Interviewer: What is the starting design, and how does it sit? I have a Barwin-like endoglucanase from Mycena and a 94-residue minibinder.

Target: MKLVSNILFASFLALTAAAPGTLNTSGASLMLRNQTAGDASSGDVTADAAAAHQGRVTFYTPNGGVGACGHAIKTSAHAVALASAQYDGGAHCGKKVKVQYNGKSVIANVVDLCPGCPSEGLDLTRGAFKKLAKPAVGVIEANWHFV

Starting binder: MKVKDVKSIRVYKFPNPKNPNLLHARIQFLKASIVSDLEKLIFKLAKKFKKTYGVTIMLKQSLGSLEVTSSKPISREELKKIAEEFVKELEKAQ

This is the structural model for those sequences.
Amino acid sequence: MKLVSNILFASFLALTAAAPGTLNTSGASLMLRNQTAGDASSGDVTADAAAAHQGRVTFYTPNGGVGACGHAIKTSAHAVALASAQYDGGAHCGKKVKVQYNGKSVIANVVDLCPGCPSEGLDLTRGAFKKLAKPAVGVIEANWHFV
Amino acid sequence: MKVKDVKSIRVYKFPNPKNPNLLHARIQFLKASIVSDLEKLIFKLAKKFKKTYGVTIMLKQSLGSLEVTSSKPISREELKKIAEEFVKELEKAQ
């Protein structure tokens, strides 16, 4: 029999997409739109987006105290304490973050741990915070990333 | 502020391979506003405590806490005692 060629026979298993899911063209189109999310194949753009953080930003007064990264911190410095998840056992000590709020920004050195901060929250030195908002505001919601 | 306004005094060891014995004692207040309201008094006492014990007091206004830090080796018990003494002196100085 001409159609009994075993090689061709194995390919018919693919037609067991017996779910006529292709009949749901809307569903297939939605899947294609989700696959076009693969537009992120140019990785670097999506890597920047994936590295972006947003969180609660407060300030504190280090007063020359020794932070978790092991150095004395001046209140006037442009510096930051990270939440435990981003502190990551000190892995980011000495790195910098850029914090952006309301068209303003500041570059702050990572110097400390904030155990009371929520994930992606920042506790800036008063010196860094006042570049973004008046200290009397107390708390802002800001975007930030490592630089 | 009264001693009863203190929620807890706890000693924490911060993970840092370059400074493996770094300790902070955290004085947590029940009301976050205590740190801001008493800021001048806290600074005055912090200078005294730096002279007496070699510690520095960090003010965490938004968290309503103080962090007692030392640049020298110190036991957990001694650091906690210093933090407890700071609370007592803060109450007394009001």

Designer: The binder's third strand runs along the target, with Ile57 and Leu59 hydrogen-bonding through their backbones to target Asn63 and Thr61. Binder Lys60 rests against target Tyr60, while Phe14, in a binder loop, covers target Ala68 and Leu113. Every structure, gain, loss and tie here is computed rather than measured.

Interviewer: With leucine in place of Asn19 and serine in place of Ile57, does the binder attach better?

Designer: No, it is predicted to attach far less well. Leu19 settles against target Gly70, but position 57 loses its backbone bond to target Asn63, and binder His24 loses its bond to target Val66. Serine may support the strand poorly, though either substitution could be responsible.

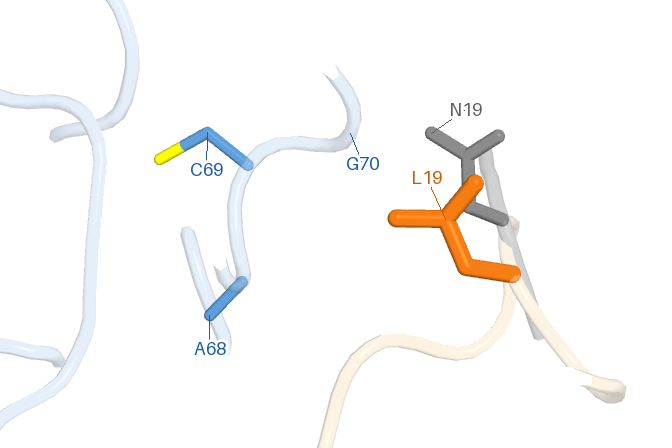
Leucine in place of Asn19 near target Ala68, Cys69 and Gly70, with the old side chain gray, the new orange and target residues blue. The close-ups each come from a single predicted structure, whose polar contacts are dashed; the text goes by what most predictions agree on, which may be fewer bonds.

Interviewer: Does the design with proline in place of Gln61 and serine in place of Thr69 lose affinity?

Designer: No, predicted affinity is preserved. Pro61, in a loop, trades a hydrogen bond to target Thr61 for contact with target Phe59. On the fourth strand, Ser69 bonds to the backbone of target Val66, which threonine only grazes. These effects may cancel, and the parent sequence stays.

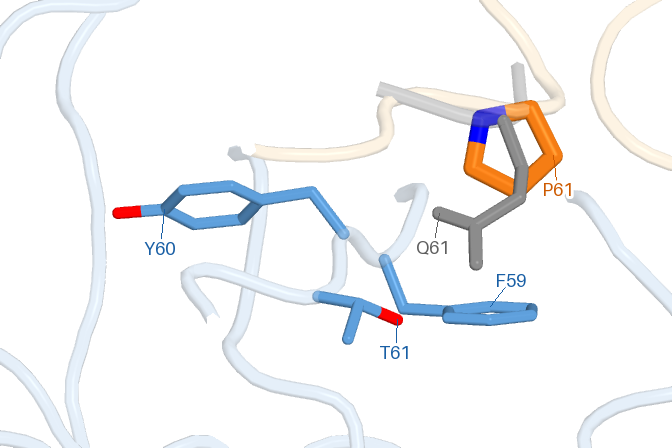
Proline in place of Gln61, with target Phe59, Tyr60 and Thr61.

Interviewer: Should I expect alanine in place of Thr56 and asparagine in place of Leu63 to boost binding?

Designer: Yes, a boost is predicted, and this becomes the parent sequence. Ala56, on the third strand, only skims target Asn63, Gly64 and Gly65, where threonine nestles. The new loop asparagine likewise eases away from target Gly116. These lighter contacts don't explain the gain.

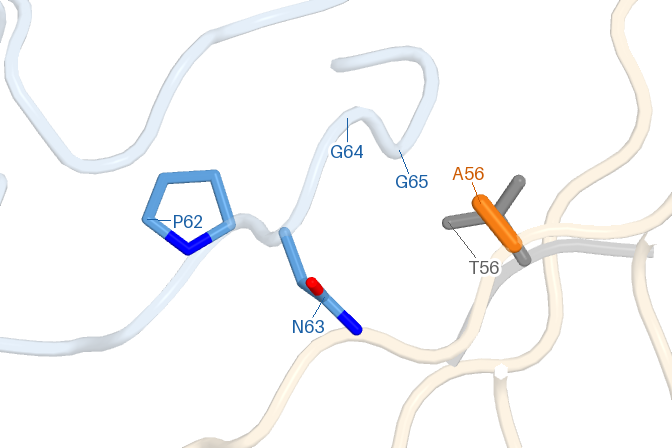
Alanine in place of Thr56, with target Pro62 through Gly65.

Interviewer: Is glutamine in place of Phe43 a downgrade from the parent sequence?

Designer: No, a predicted upgrade, and it is kept. Phenylalanine, on the first helix, leans against target Thr61 and Asn63, whereas glutamine hydrogen-bonds to that asparagine. An amide probably suits this polar patch better than an aromatic ring.

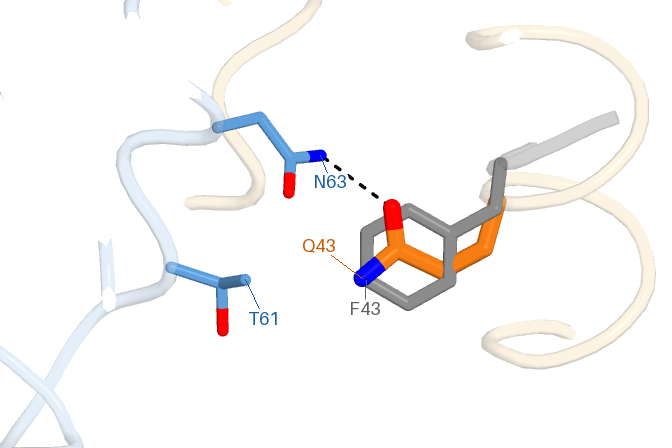
Glutamine in place of Phe43, with target Thr61 and Asn63.

Interviewer: With threonine in place of Ala56 and histidine in place of Lys60, does the binder become less sticky?

Designer: Yes, less sticky in the prediction, so neither is kept. Thr56 regains contact with target Asn63 and Gly65, and His60 lies against target Tyr60 as lysine does. Elsewhere, binder Asn16 and His24 lose their bonds to the target backbone, which may contribute.

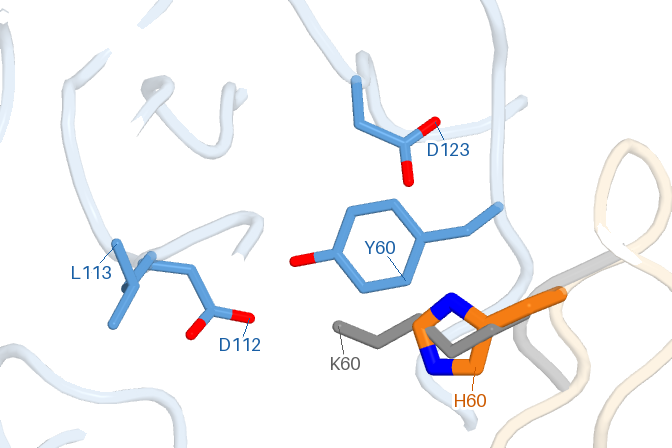
Histidine in place of Lys60, with target Tyr60, Asp112, Leu113 and Asp123.

Interviewer: Does the binder attach better with glutamate in place of Gln43 and glycine in place of Leu59?

Designer: No, modelled attachment is about as before, so the parent sequence stands. Glu43 gives up the hydrogen bond to target Asn63. Gly59 keeps the backbone pairing with target Thr61 and adds another bond to it. The binder also shifts position, making the effects hard to separate.

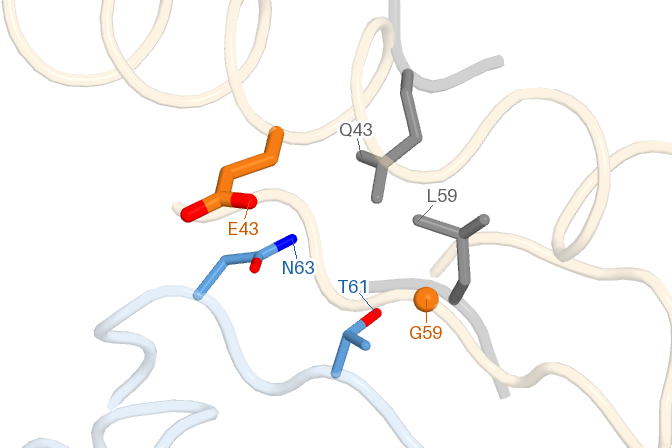
Glycine in place of Leu59 and glutamate in place of Gln43, with target Thr61 and Asn63.

Interviewer: Does a design with only histidine in place of Lys60 lose affinity?

Designer: Yes, predicted affinity drops, and lysine stays. Both side chains lie against target Tyr60, so the contacts offer no explanation. Perhaps lysine's reach and positive charge suit nearby target Asp112 and Asp123 better than a shorter, mostly neutral histidine does.

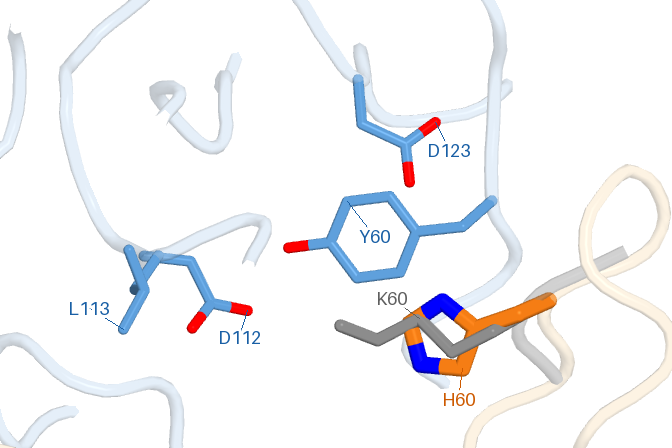
Histidine in place of Lys60, with target Tyr60, Asp112, Leu113 and Asp123.

Interviewer: Should I expect a boost from valine in place of Phe14 and tyrosine in place of Asn19?

Designer: Yes, a boost is expected, and both loop substitutions join the parent sequence. Val14 keeps contact with target Ala68 but leaves target Leu113. Tyr19 lies across target Cys69 and Gly70, which asparagine hardly reaches, and binder Thr69 closes onto target Val66. A flat ring may suit the exposed backbone around glycine, though the credit belongs to the pair.

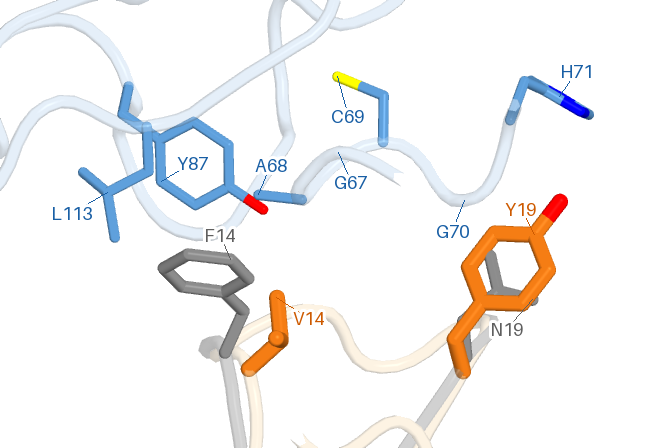
Valine in place of Phe14 and tyrosine in place of Asn19, with target Gly67 through His71, Tyr87 and Leu113.

Interviewer: Would methionine in place of Gln61 and leucine in place of Thr69 count as a downgrade?

Designer: Yes, a large predicted downgrade, so both are dropped. Met61 meets target Phe59 but loses the bond to target Thr61. In this parent sequence, Thr69 both touches target Val66 and bonds to its backbone, while leucine merely brushes it. Since the design with Pro61 tolerates losing the Thr61 bond, I suspect position 69.

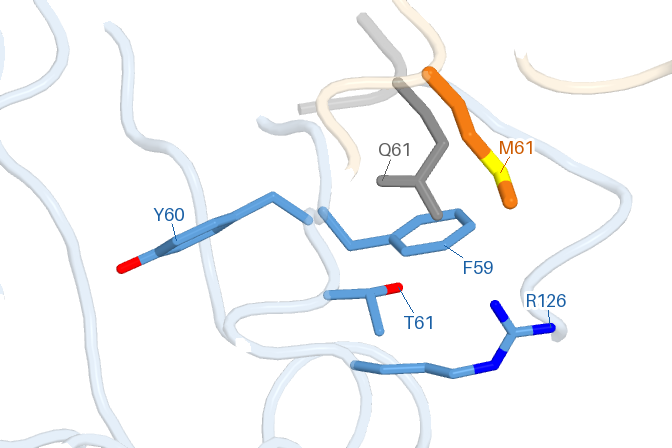
Methionine in place of Gln61, with target Phe59, Tyr60, Thr61 and Arg126.

Interviewer: With aspartate in place of Glu39 and serine in place of Met58, is the binder less sticky?

Designer: No, it is computed to be about equally sticky, and neither is adopted. On the first helix, the shorter Asp39 loses glutamate's salt bridge to target Arg126. On the third strand, Ser58 gives up contact with target Gly65 and Val66 but bonds to the backbone of target Pro62, possibly compensating.

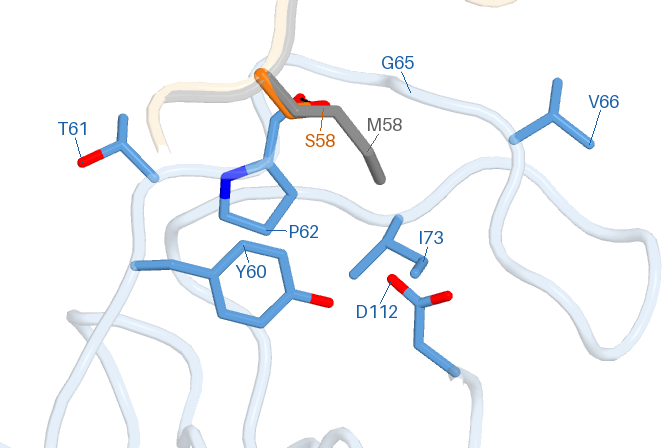
Serine in place of Met58, with target residues including Pro62, Gly65 and Val66.

Interviewer: Does it attach better with aspartate in place of the binder's Asn63 and phenylalanine in place of Thr69?

Designer: No, it is predicted to attach far less well, and the parent sequence stays. Asp63, like asparagine, scarcely meets target Gly116. Phe69 covers target Gly65 and Val66 but cannot make threonine's hydrogen bond, and binder Tyr19 slips off target Cys69. The missing hydroxyl is a plausible cause, though the added charge could matter too.

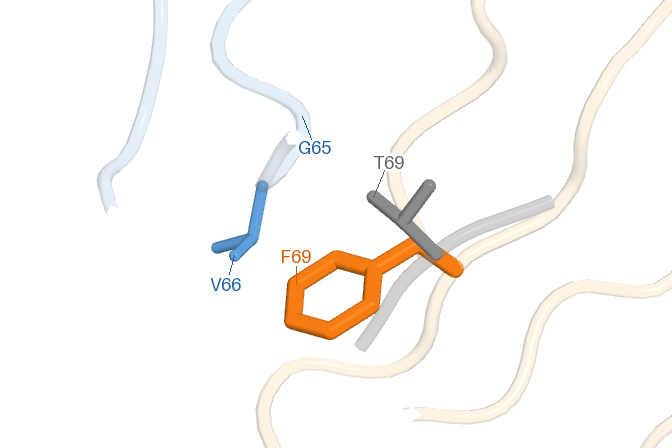
Phenylalanine in place of Thr69, with target Gly65 and Val66.

Interviewer: Is affinity lost with tryptophan in place of His24 and tyrosine in place of Glu39?

Designer: No, computed affinity is preserved. Trp24, on the second strand, keeps the bond to target Val66, presumably through its ring NH, and also reaches target Ala68 and Asp112. Tyr39 exchanges the salt bridge for a hydrogen bond to target Thr61. With no net gain, neither is kept.

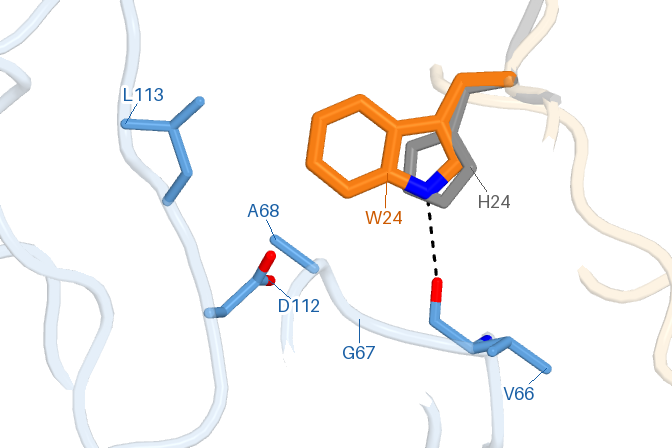
Tryptophan in place of His24, with target Val66, Gly67, Ala68, Asp112 and Leu113.

Interviewer: Should threonine in place of Tyr19 and histidine in place of Gln61 boost binding?

Designer: No, expect essentially no change, so the parent sequence holds. Thr19 loses tyrosine's close fit on target Cys69 and Gly70. His61 retains the bond to target Thr61 and adds contact with target Phe59 and Tyr60, while binder Lys60 gains a salt bridge to target Asp112. The gains may offset the loss.

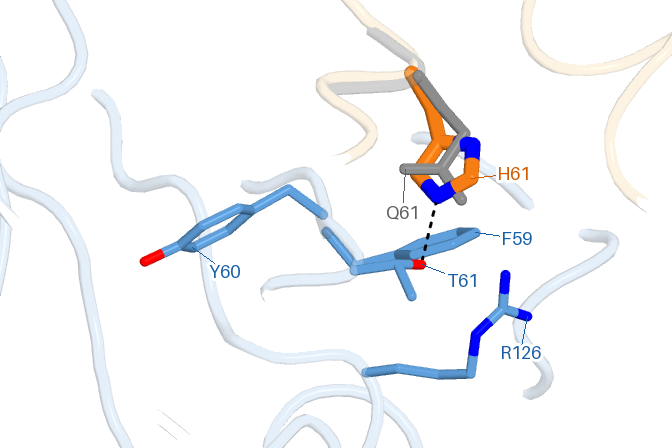
Histidine in place of Gln61, with target Phe59, Tyr60, Thr61 and Arg126.

Interviewer: Is the design with isoleucine in place of Leu59 and valine in place of Thr69 a downgrade?

Designer: Yes, a predicted downgrade, and it is set aside. Ile59 keeps its backbone bond to target Thr61 and presses against it. Val69 still touches target Val66 but loses the hydrogen bond, and binder Tyr19 again leaves target Cys69. Valine has nearly threonine's shape, which suggests the hydroxyl matters.

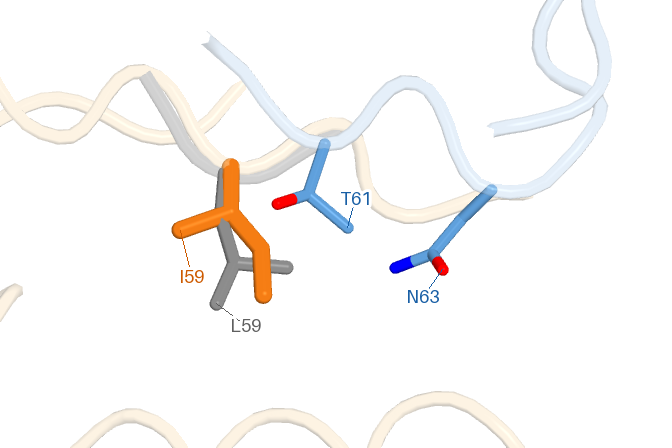
Isoleucine in place of Leu59, with target Thr61 and Asn63 and the old binder overlaid on the new pose.

Interviewer: With valine in place of Leu59, does the binder become less sticky?

Designer: No, it is modelled as about equally sticky, and leucine stays. The bond to target Thr61 persists. It joins backbone to backbone, which probably explains why it survives with glycine, isoleucine and valine alike.

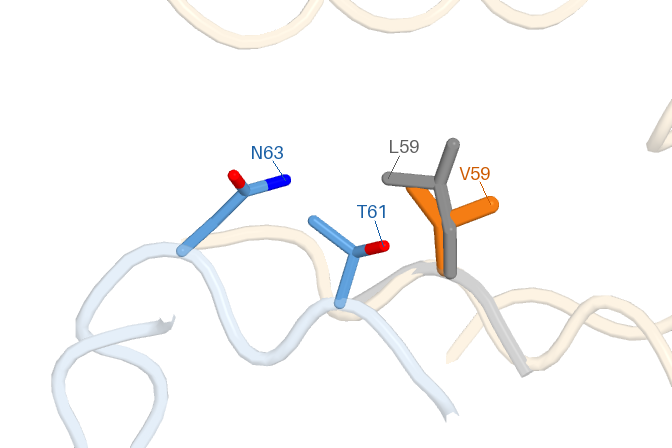
Valine in place of Leu59, with target Thr61 and Asn63.

Interviewer: Which design comes out best?

Designer: The one carrying Val14, Tyr19, Gln43, Ala56 and Asn63. It is predicted to bind far better than the start, with a confidently modelled interface.

Final binder: MKVKDVKSIRVYKVPNPKYPNLLHARIQFLKASIVSDLEKLIQKLAKKFKKTYGVAIMLKQSNGSLEVTSSKPISREELKKIAEEFVKELEKAQ

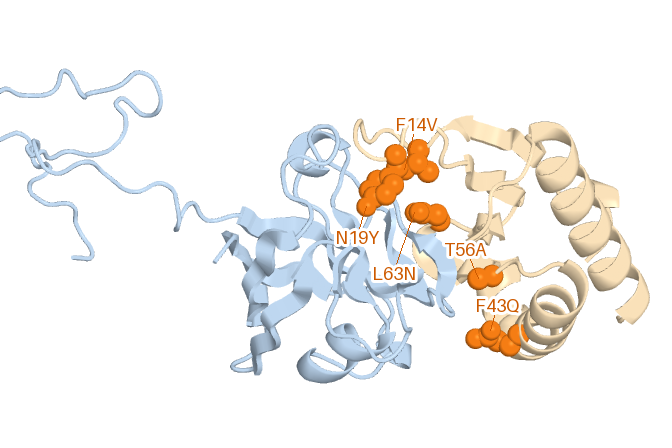
The final complex, with the target pale blue, the binder pale orange and side chains that differ from the start as orange spheres.

Interviewer: So what does this target want from a binder?

Designer: The predictions favor a strand whose backbone, at binder positions 57 and 59, bonds to target Asn63 and Thr61. The side chain at 59 can vary. Around that strand, they favor glutamine over phenylalanine at 43, and lysine over histidine at 60. They also favor Val14 with Tyr19 against the target's Ala68 to Gly70 loop, and Ala56 with binder Asn63, each supported only as a pair.

The backbone of target Val66 appears to want hydrogen-bonding partners: a ring NH at binder position 24 and a small hydroxyl side chain at 69. Every design that removes that hydroxyl fares worse, although each carries a second substitution. The predictions therefore argue against hydrophobic residues at 69, and also against combining Leu19 with Ser57.